# Side-chain choices for a minibinder against a flavin-nucleotide-binding protein

The target was a flavin-nucleotide-binding protein from Micrococcaceae.

Target sequence: MMFEHPENKPVLTLTEEQCRKLLDNTRHGRFAFADGPKIEIFPINYVRDGDLLYFRTAPGSKLAAAEHGLDVAFETDGILPEQAWSVVVRGVARMVTDTAELDHVRQLGIAPWVPTLKDFFASISIEELSGRHFIFGRQPERDEDGGFRYDPDLKTSEPPRHPDTSRLSRHDGSAN

Starting binder sequence: MSKEEELEEILEDLREAERKLKSIYQDNKDIDDKEFLELVDDAIYAVIGASNKVMRLIRALNS

Computed backbone of the complex, before any changes:
């Protein structure tokens, strides 16, 4: 389902389905967990498969969080000229050790963290999922020729992106 | 044209593709063809993903 903002609401709370679709169309984000009194955050490459986010990691604190089954958060986002979105996952990290699961995960195409080292795989269960979508808009400009130019959705007043095919207000509803 | 200018042009093209796909979705949302609408919706999300990747390339040039 597309991002349908209510009138005058530049912030939309996403459904779980919309969040899952965004997760499916990106491959990187930030993985966060408690390490004693400190909160750690690291970039990861990931792939969503069902209710799990899989990622590849070398030995270290990320893998340790998965080995200990910690409660974790994951975040990914995109910032574009006229829109932005963010998705947060909360769940539990675990290490992937089952041979059949490892074989499956290897086929998901997760980018290697370090090509020459033995890597481990971990998962984050999707227990809570939330997201937001933001639009960056501008008010339409009024032409002084007695009406608006045909400009149904431009976020800027700049016409240069389109070729000059729009120099005529074509479909004015007068033609038969 | 610089690499950044070319990538910015590509990003603008992806935005236009997104708008066109959204228009197709809106024009057909009352038609009882849910599979078609799901495929259009999937294409929209894929274009958003590609736009994010192009944006990352632009940021990489500026780092």

All structures and binding effects described here were predicted by computation, and none was measured in an experiment.

## The binder's first helix, away from the target

The first mutant paired D13P with E16R and ranked about level with the starting design, which remained the incumbent, or best design so far. Neither position held a lasting contact with the target before or after. Elsewhere, binder Lys53 gained a hydrogen bond to the backbone of target Asn25, while binder Arg19 lost its salt bridge to target Glu82 and binder Asn52 came away from target Trp85. Proline usually strains a helix, but no net cost showed here.

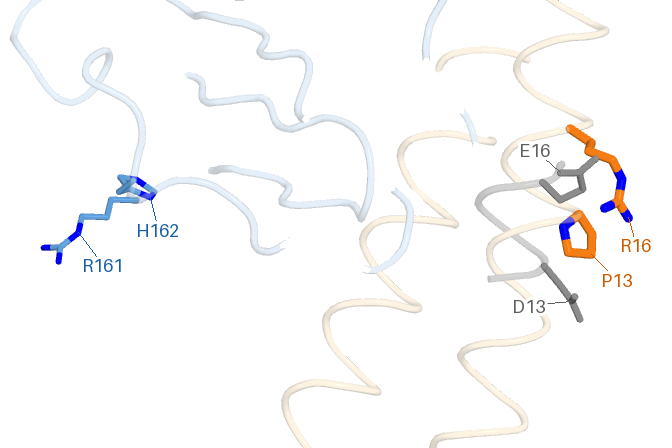
D13P and E16R are shown with old side chains in gray, new ones in orange, and target Arg161 and His162 in blue. Only one of the repeated predictions is pictured each time, with dashes for its possible hydrogen bonds; the description keeps to bonds found in a majority of the models.

## Around target Met2, Phe3 and Trp85

Y25L with G49L scored far below the incumbent. Binder Tyr25, on the first helix, had rested against target Met2, and binder Gly49, on the second, had just grazed target Asn25. The mutant could not be placed reliably on the target. Losing the aromatic ring may have left the methionine less covered, or leucine may have been too bulky for the glycine's space.

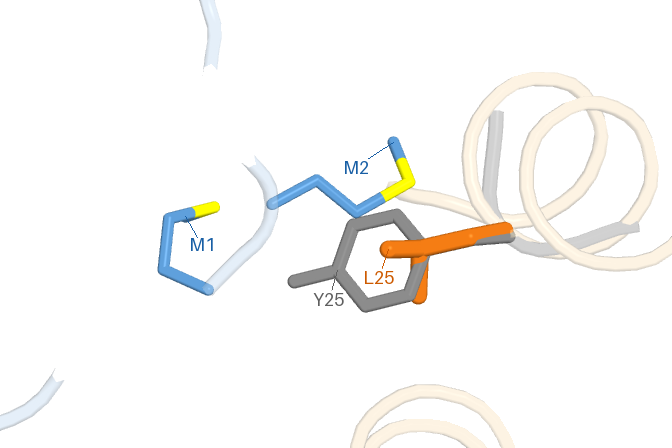
Y25L is shown by target Met1 and Met2, with the mutant laid onto the incumbent's pose.

Combining Y45T and I48F on the second helix left the ranking essentially unchanged, and neither was kept. Binder Tyr45 had lain against target Phe3, Gln18, Lys21 and Leu22 while hydrogen-bonding to the Met1 backbone. Threonine preserved that bond but touched only Met1 and Lys21. Meanwhile, binder Phe48 reached beyond isoleucine's partner, target Phe3, to Leu22, Leu80, Gln83 and Trp85. Polar contacts also shifted elsewhere, but the new ring plausibly made up for the one removed.

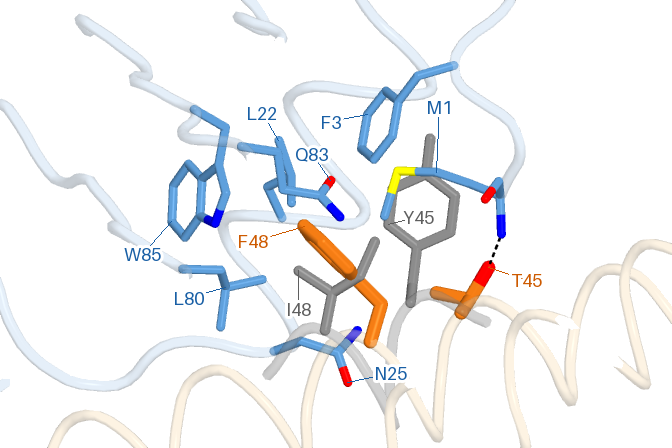
Y45T and I48F appear among target Met1, Phe3, Leu22, Leu80, Gln83 and Trp85.

The mutant carrying Y25E and D41G ranked far worse than the incumbent and had no dependable binding geometry. Binder Asp41 had hydrogen-bonded to the backbone of target Met1 and Met2 and formed a salt bridge with target Lys21. Glycine has no side chain for those tasks, and Glu25 put a charge where tyrosine had covered the nonpolar Met2. Either change could have accounted for the drop.

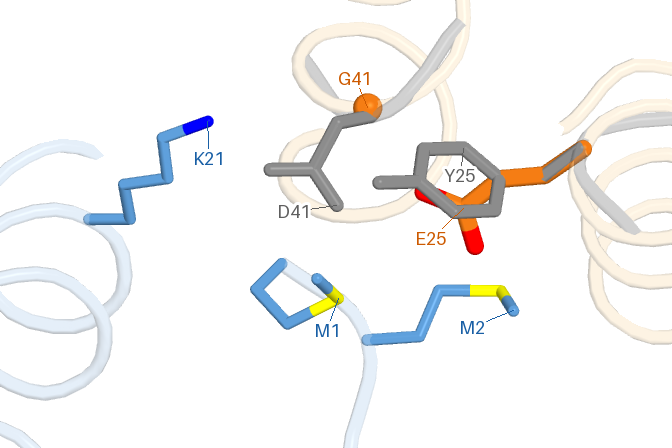
Y25E and D41G are overlaid on the incumbent's pose beside target Met1, Met2 and Lys21.

S23A and I48L together were predicted to stabilize the complex, and this mutant became the incumbent. Binder Leu48 kept isoleucine's contact with target Phe3 and added target Trp85. Leucine branches farther from the backbone, which may have suited the space between these aromatic residues. Position 23, on the first helix, made no persistent contact in either form. Both new residues also favor helices more than those they replaced, so the gain could not be assigned to one alone.

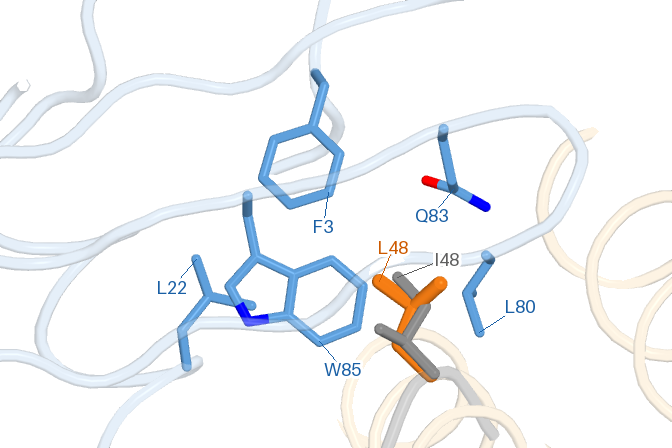
I48L is shown with target Phe3, Leu22, Leu80, Gln83 and Trp85.

I44V plus L48S was predicted to destabilize the complex severely. In the incumbent, binder Ile44 had pressed against target Met2, and binder Leu48 against target Phe3 and Trp85. No trustworthy placement emerged for the mutant. Valine is shorter than isoleucine and serine is small and polar, so the pair probably removed too much hydrophobic surface from the second helix.

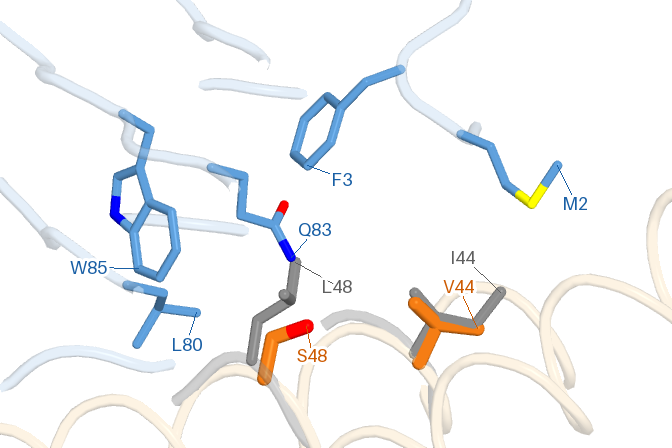
I44V and L48S are superimposed on the incumbent's pose near target Met2, Phe3, Leu80 and Trp85.

With S51P and M55Y, the design ranked far worse than the incumbent. Binder Ser51 and Met55 had both leaned on target Leu80 from successive turns of the second helix, and the mutant's position on the target was uncertain. Proline lacks the amide hydrogen that a helix uses for its backbone bonds and may have distorted this stretch. The bulky tyrosine could also have crowded the contact.

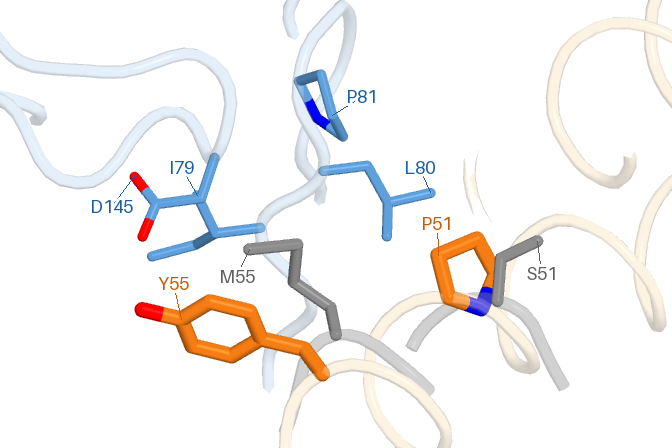
S51P and M55Y are laid onto the incumbent's pose next to target Ile79, Leu80, Pro81 and Asp145.

Y25W with L48M scored below the incumbent. Binder Trp25 still met target Met2, as tyrosine had. Binder Met48 retained target Phe3 but lost Trp85, which also lost its contact with binder Asn52. Poorer packing around that target tryptophan was a plausible cause, perhaps compounded by methionine's flexibility, although a cost from the larger ring at position 25 could not be excluded.

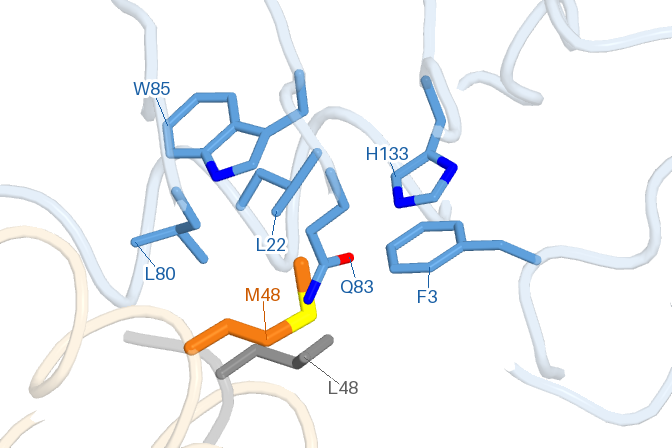
L48M appears with target Phe3, Leu22, Leu80, Gln83, Trp85 and His133.

## Near target His28 and Glu82

R56L, late in the second helix, made no appreciable difference to the ranking and was not retained. Binder Arg56 had both hydrogen-bonded to target His28 and rested against it, whereas leucine found no regular partner. Binder Asp41 also ended up near the like-charged target Glu17. The neutral result suggested that the histidine contact contributed little, however convincing it looked in the model.

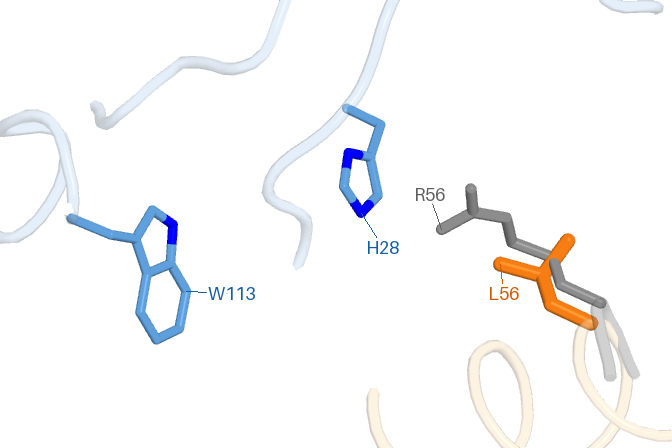
R56L is shown with target His28 and Trp113.

K53D ranked better and gave the new incumbent. Neither lysine nor aspartate at this second-helix position touched the target consistently, so direct contacts did not explain the gain. Because the mutation came alone, it could take the credit. Reversing the charge may have altered longer-range electrostatics, either within the binder or across the interface.

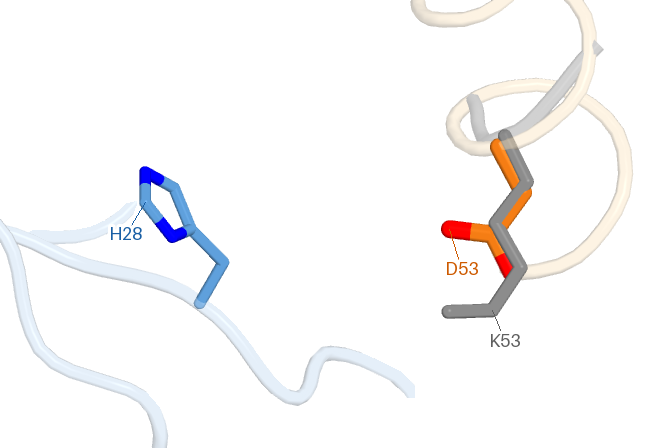
K53D is shown with target His28.

R15A scored on a par with the incumbent, which stayed in place. Binder Arg15, on the first helix, had lain along target Glu82 and formed a salt bridge with it, and alanine gave up both interactions. Charged pairs often gain little over their separate interactions with water, which may be why this one was dispensable.

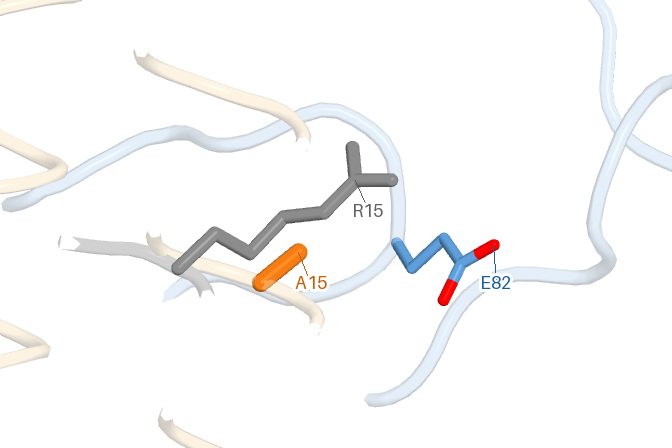
R15A appears beside target Glu82.

## Near target Glu4, and binder positions outside the contact

The pair Q26F and I31T ranked about the same as the incumbent and was set aside. Binder Gln26, toward the end of the first helix, had only brushed target Met2 and Glu4, and phenylalanine established no lasting contact in this mutant. Position 31, in the binder's connecting loop, did not engage the target as either isoleucine or threonine.

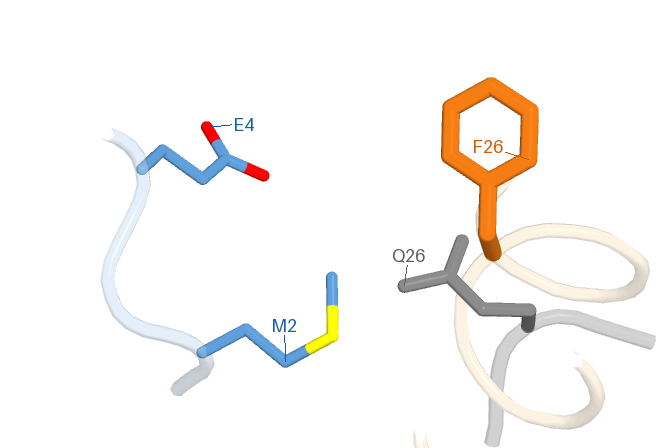
Q26F is shown with target Met2 and Glu4.

V54T was predicted neither to stabilize nor to destabilize the complex noticeably, so valine stayed. This second-helix position had no sustained target contact with either residue. Threonine resembles valine in size and branching, and its added hydroxyl was apparently tolerated.

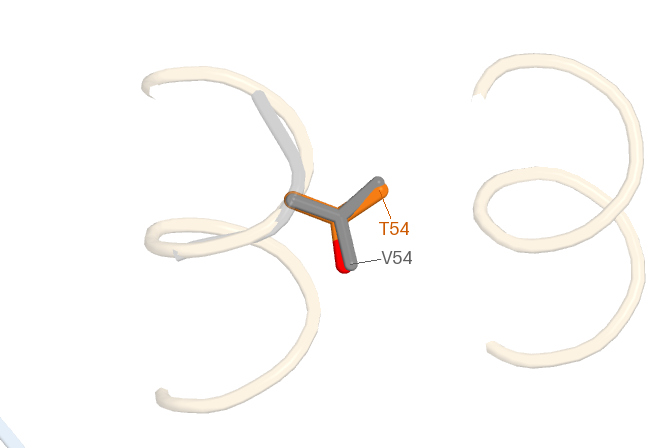
V54T is shown with the old binder laid onto the new pose and no target residue near enough to draw.

Q26F together with L37I scored above the incumbent, and both were carried forward. Where glutamine had made only glancing contact, binder Phe26 now settled against target Met2 and Glu4. Binder Tyr25 and Asp41 gained hydrogen bonds to the backbone of target Met2, and binder Lys29 gained a salt bridge to target Glu4. Position 37, on the second helix, remained without a regular target partner. Aromatic rings pack well against methionine, but Q26F had brought no gain alongside I31T. Ile37 may therefore have helped by adjusting the binder's local shape.

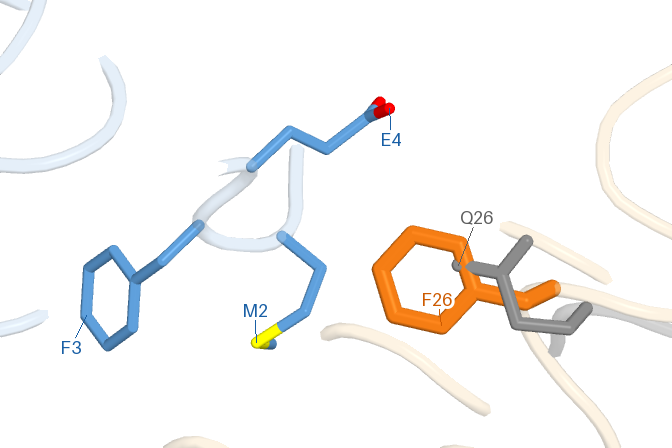
Q26F is shown with target Met2, Phe3 and Glu4.

## Binder Tyr45 and target Met1, Lys21 and Leu22

K22R with Y45N fell far below the incumbent in the ranking. Binder Lys22 had touched target Met2, while binder Tyr45 had spanned target Met2, Phe3, Lys21 and Leu22 and hydrogen-bonded to the Met1 backbone. The mutant yielded no credible bound arrangement. Lysine to arginine is a fairly conservative change, so suspicion fell mainly on the small, polar asparagine, though the two were not separated.

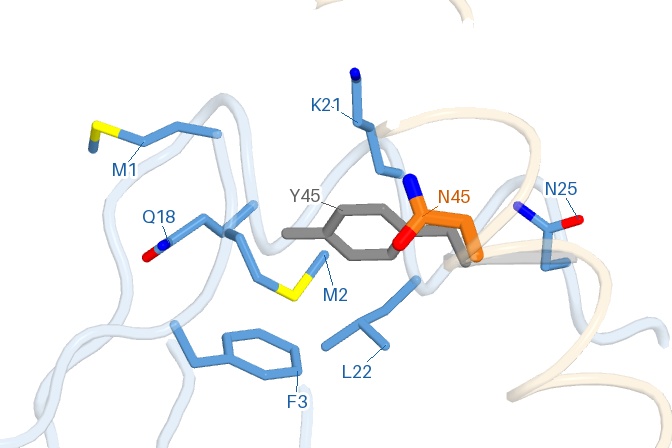
Y45N is overlaid on the incumbent's pose among target Met1, Met2, Phe3, Gln18, Lys21 and Leu22.

R15S and Y45F were together predicted to destabilize the complex. Binder Ser15 lost the salt bridge to target Glu82. Binder Phe45 kept contact with target Phe3, Lys21 and Leu22, but lost Met2 and, lacking a hydroxyl, the bond to the Met1 backbone. Since removing Arg15 had been harmless in an earlier incumbent, the missing hydroxyl was the likelier cause. That reading also fitted the neutral mutant containing Thr45, which had kept the bond.

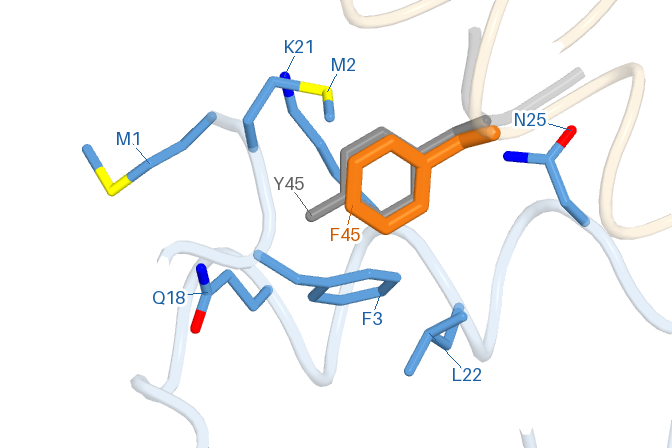
Y45F appears among target Met1, Met2, Phe3, Gln18, Lys21 and Leu22.

D42Q combined with Y45E ranked far worse than the incumbent, and the modelled complex was too uncertain to interpret. Binder Asp42 had formed a salt bridge with target Lys21, which neutral glutamine could not reproduce. Glu45 offered neither tyrosine's ring nor its hydrogen-bond donor, and its charge was probably ill suited to target Phe3 and Leu22.

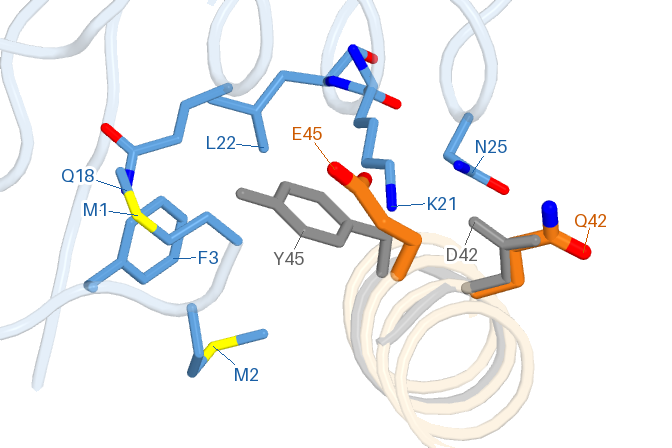
D42Q and Y45E are laid onto the incumbent's pose near target Met1, Phe3, Gln18, Lys21 and Leu22.

## The two helices beyond the interface

E12A with L57K ranked better and replaced the incumbent. Neither position 12 on the first helix nor position 57 on the second held a lasting target contact, before or after, so the contacts left this gain unexplained. Alanine's preference for helices or lysine's compatibility with water might have benefited the binder itself, but neither mutation was tested alone.

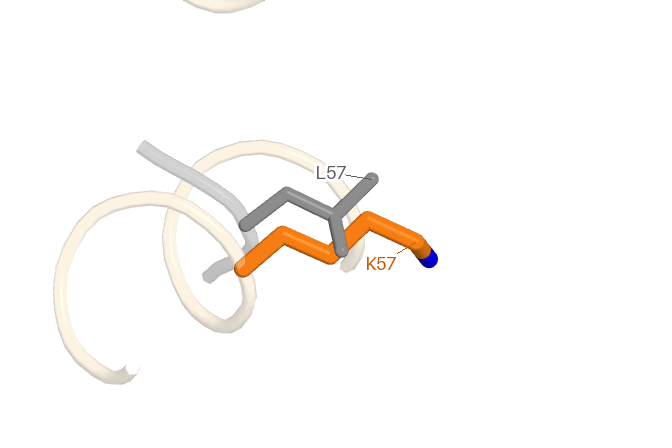
L57K is shown with no target residue close enough to be drawn.

## The interface as a whole

That last mutant was the best design overall. It carried E12A, S23A, Q26F, L37I, I48L, K53D and L57K, ranked far better than the starting design, and had a confidently predicted interface.

Final binder sequence: MSKEEELEEILADLREAERKLKAIYFDNKDIDDKEFIELVDDAIYAVLGASNDVMRKIRALNS

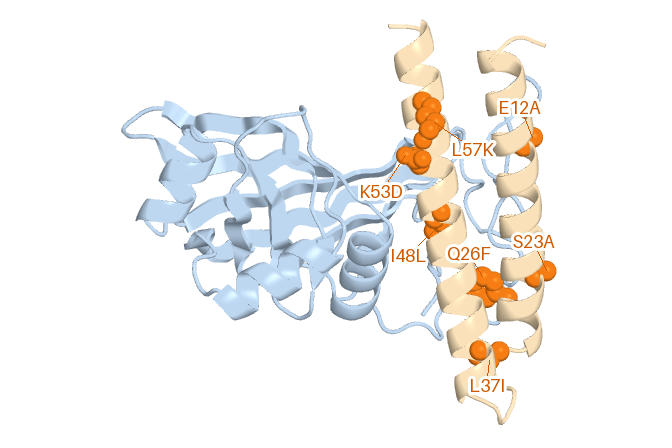
The whole final complex is shown with the target in pale blue, the binder in pale orange, and side chains that differ from the start as orange spheres.

The predictions favored a binder that surrounded target Met1, Met2 and Phe3 with nonpolar surface while hydrogen-bonding to the backbone of that segment. Binder Tyr45 did both, with its ring and its hydroxyl. Binder Tyr25 and Ile44 covered target Met2, joined by Phe26 when it came with Ile37. Binder Asp41 added backbone hydrogen bonds and, with Asp42, complemented the charge of target Lys21. At binder position 48, the preference was for a hydrophobic side chain reaching both target Phe3 and Trp85, as leucine did. Most of these preferences were inferred from paired mutations.

The contacts of binder Arg15 and Arg56 could each be given up at little predicted cost, while Asp53 and the pairing of Ala12 with Lys57 were favored without any lasting target contact. The changes to avoid were those found in the lowest-ranked mutants: smaller or charged replacements for Tyr25, asparagine or glutamate in place of Tyr45, trimming at positions 44 and 48, loss of the acids at 41 and 42, added bulk at 49 or 55, and proline in the stretch of the second helix that faced the target.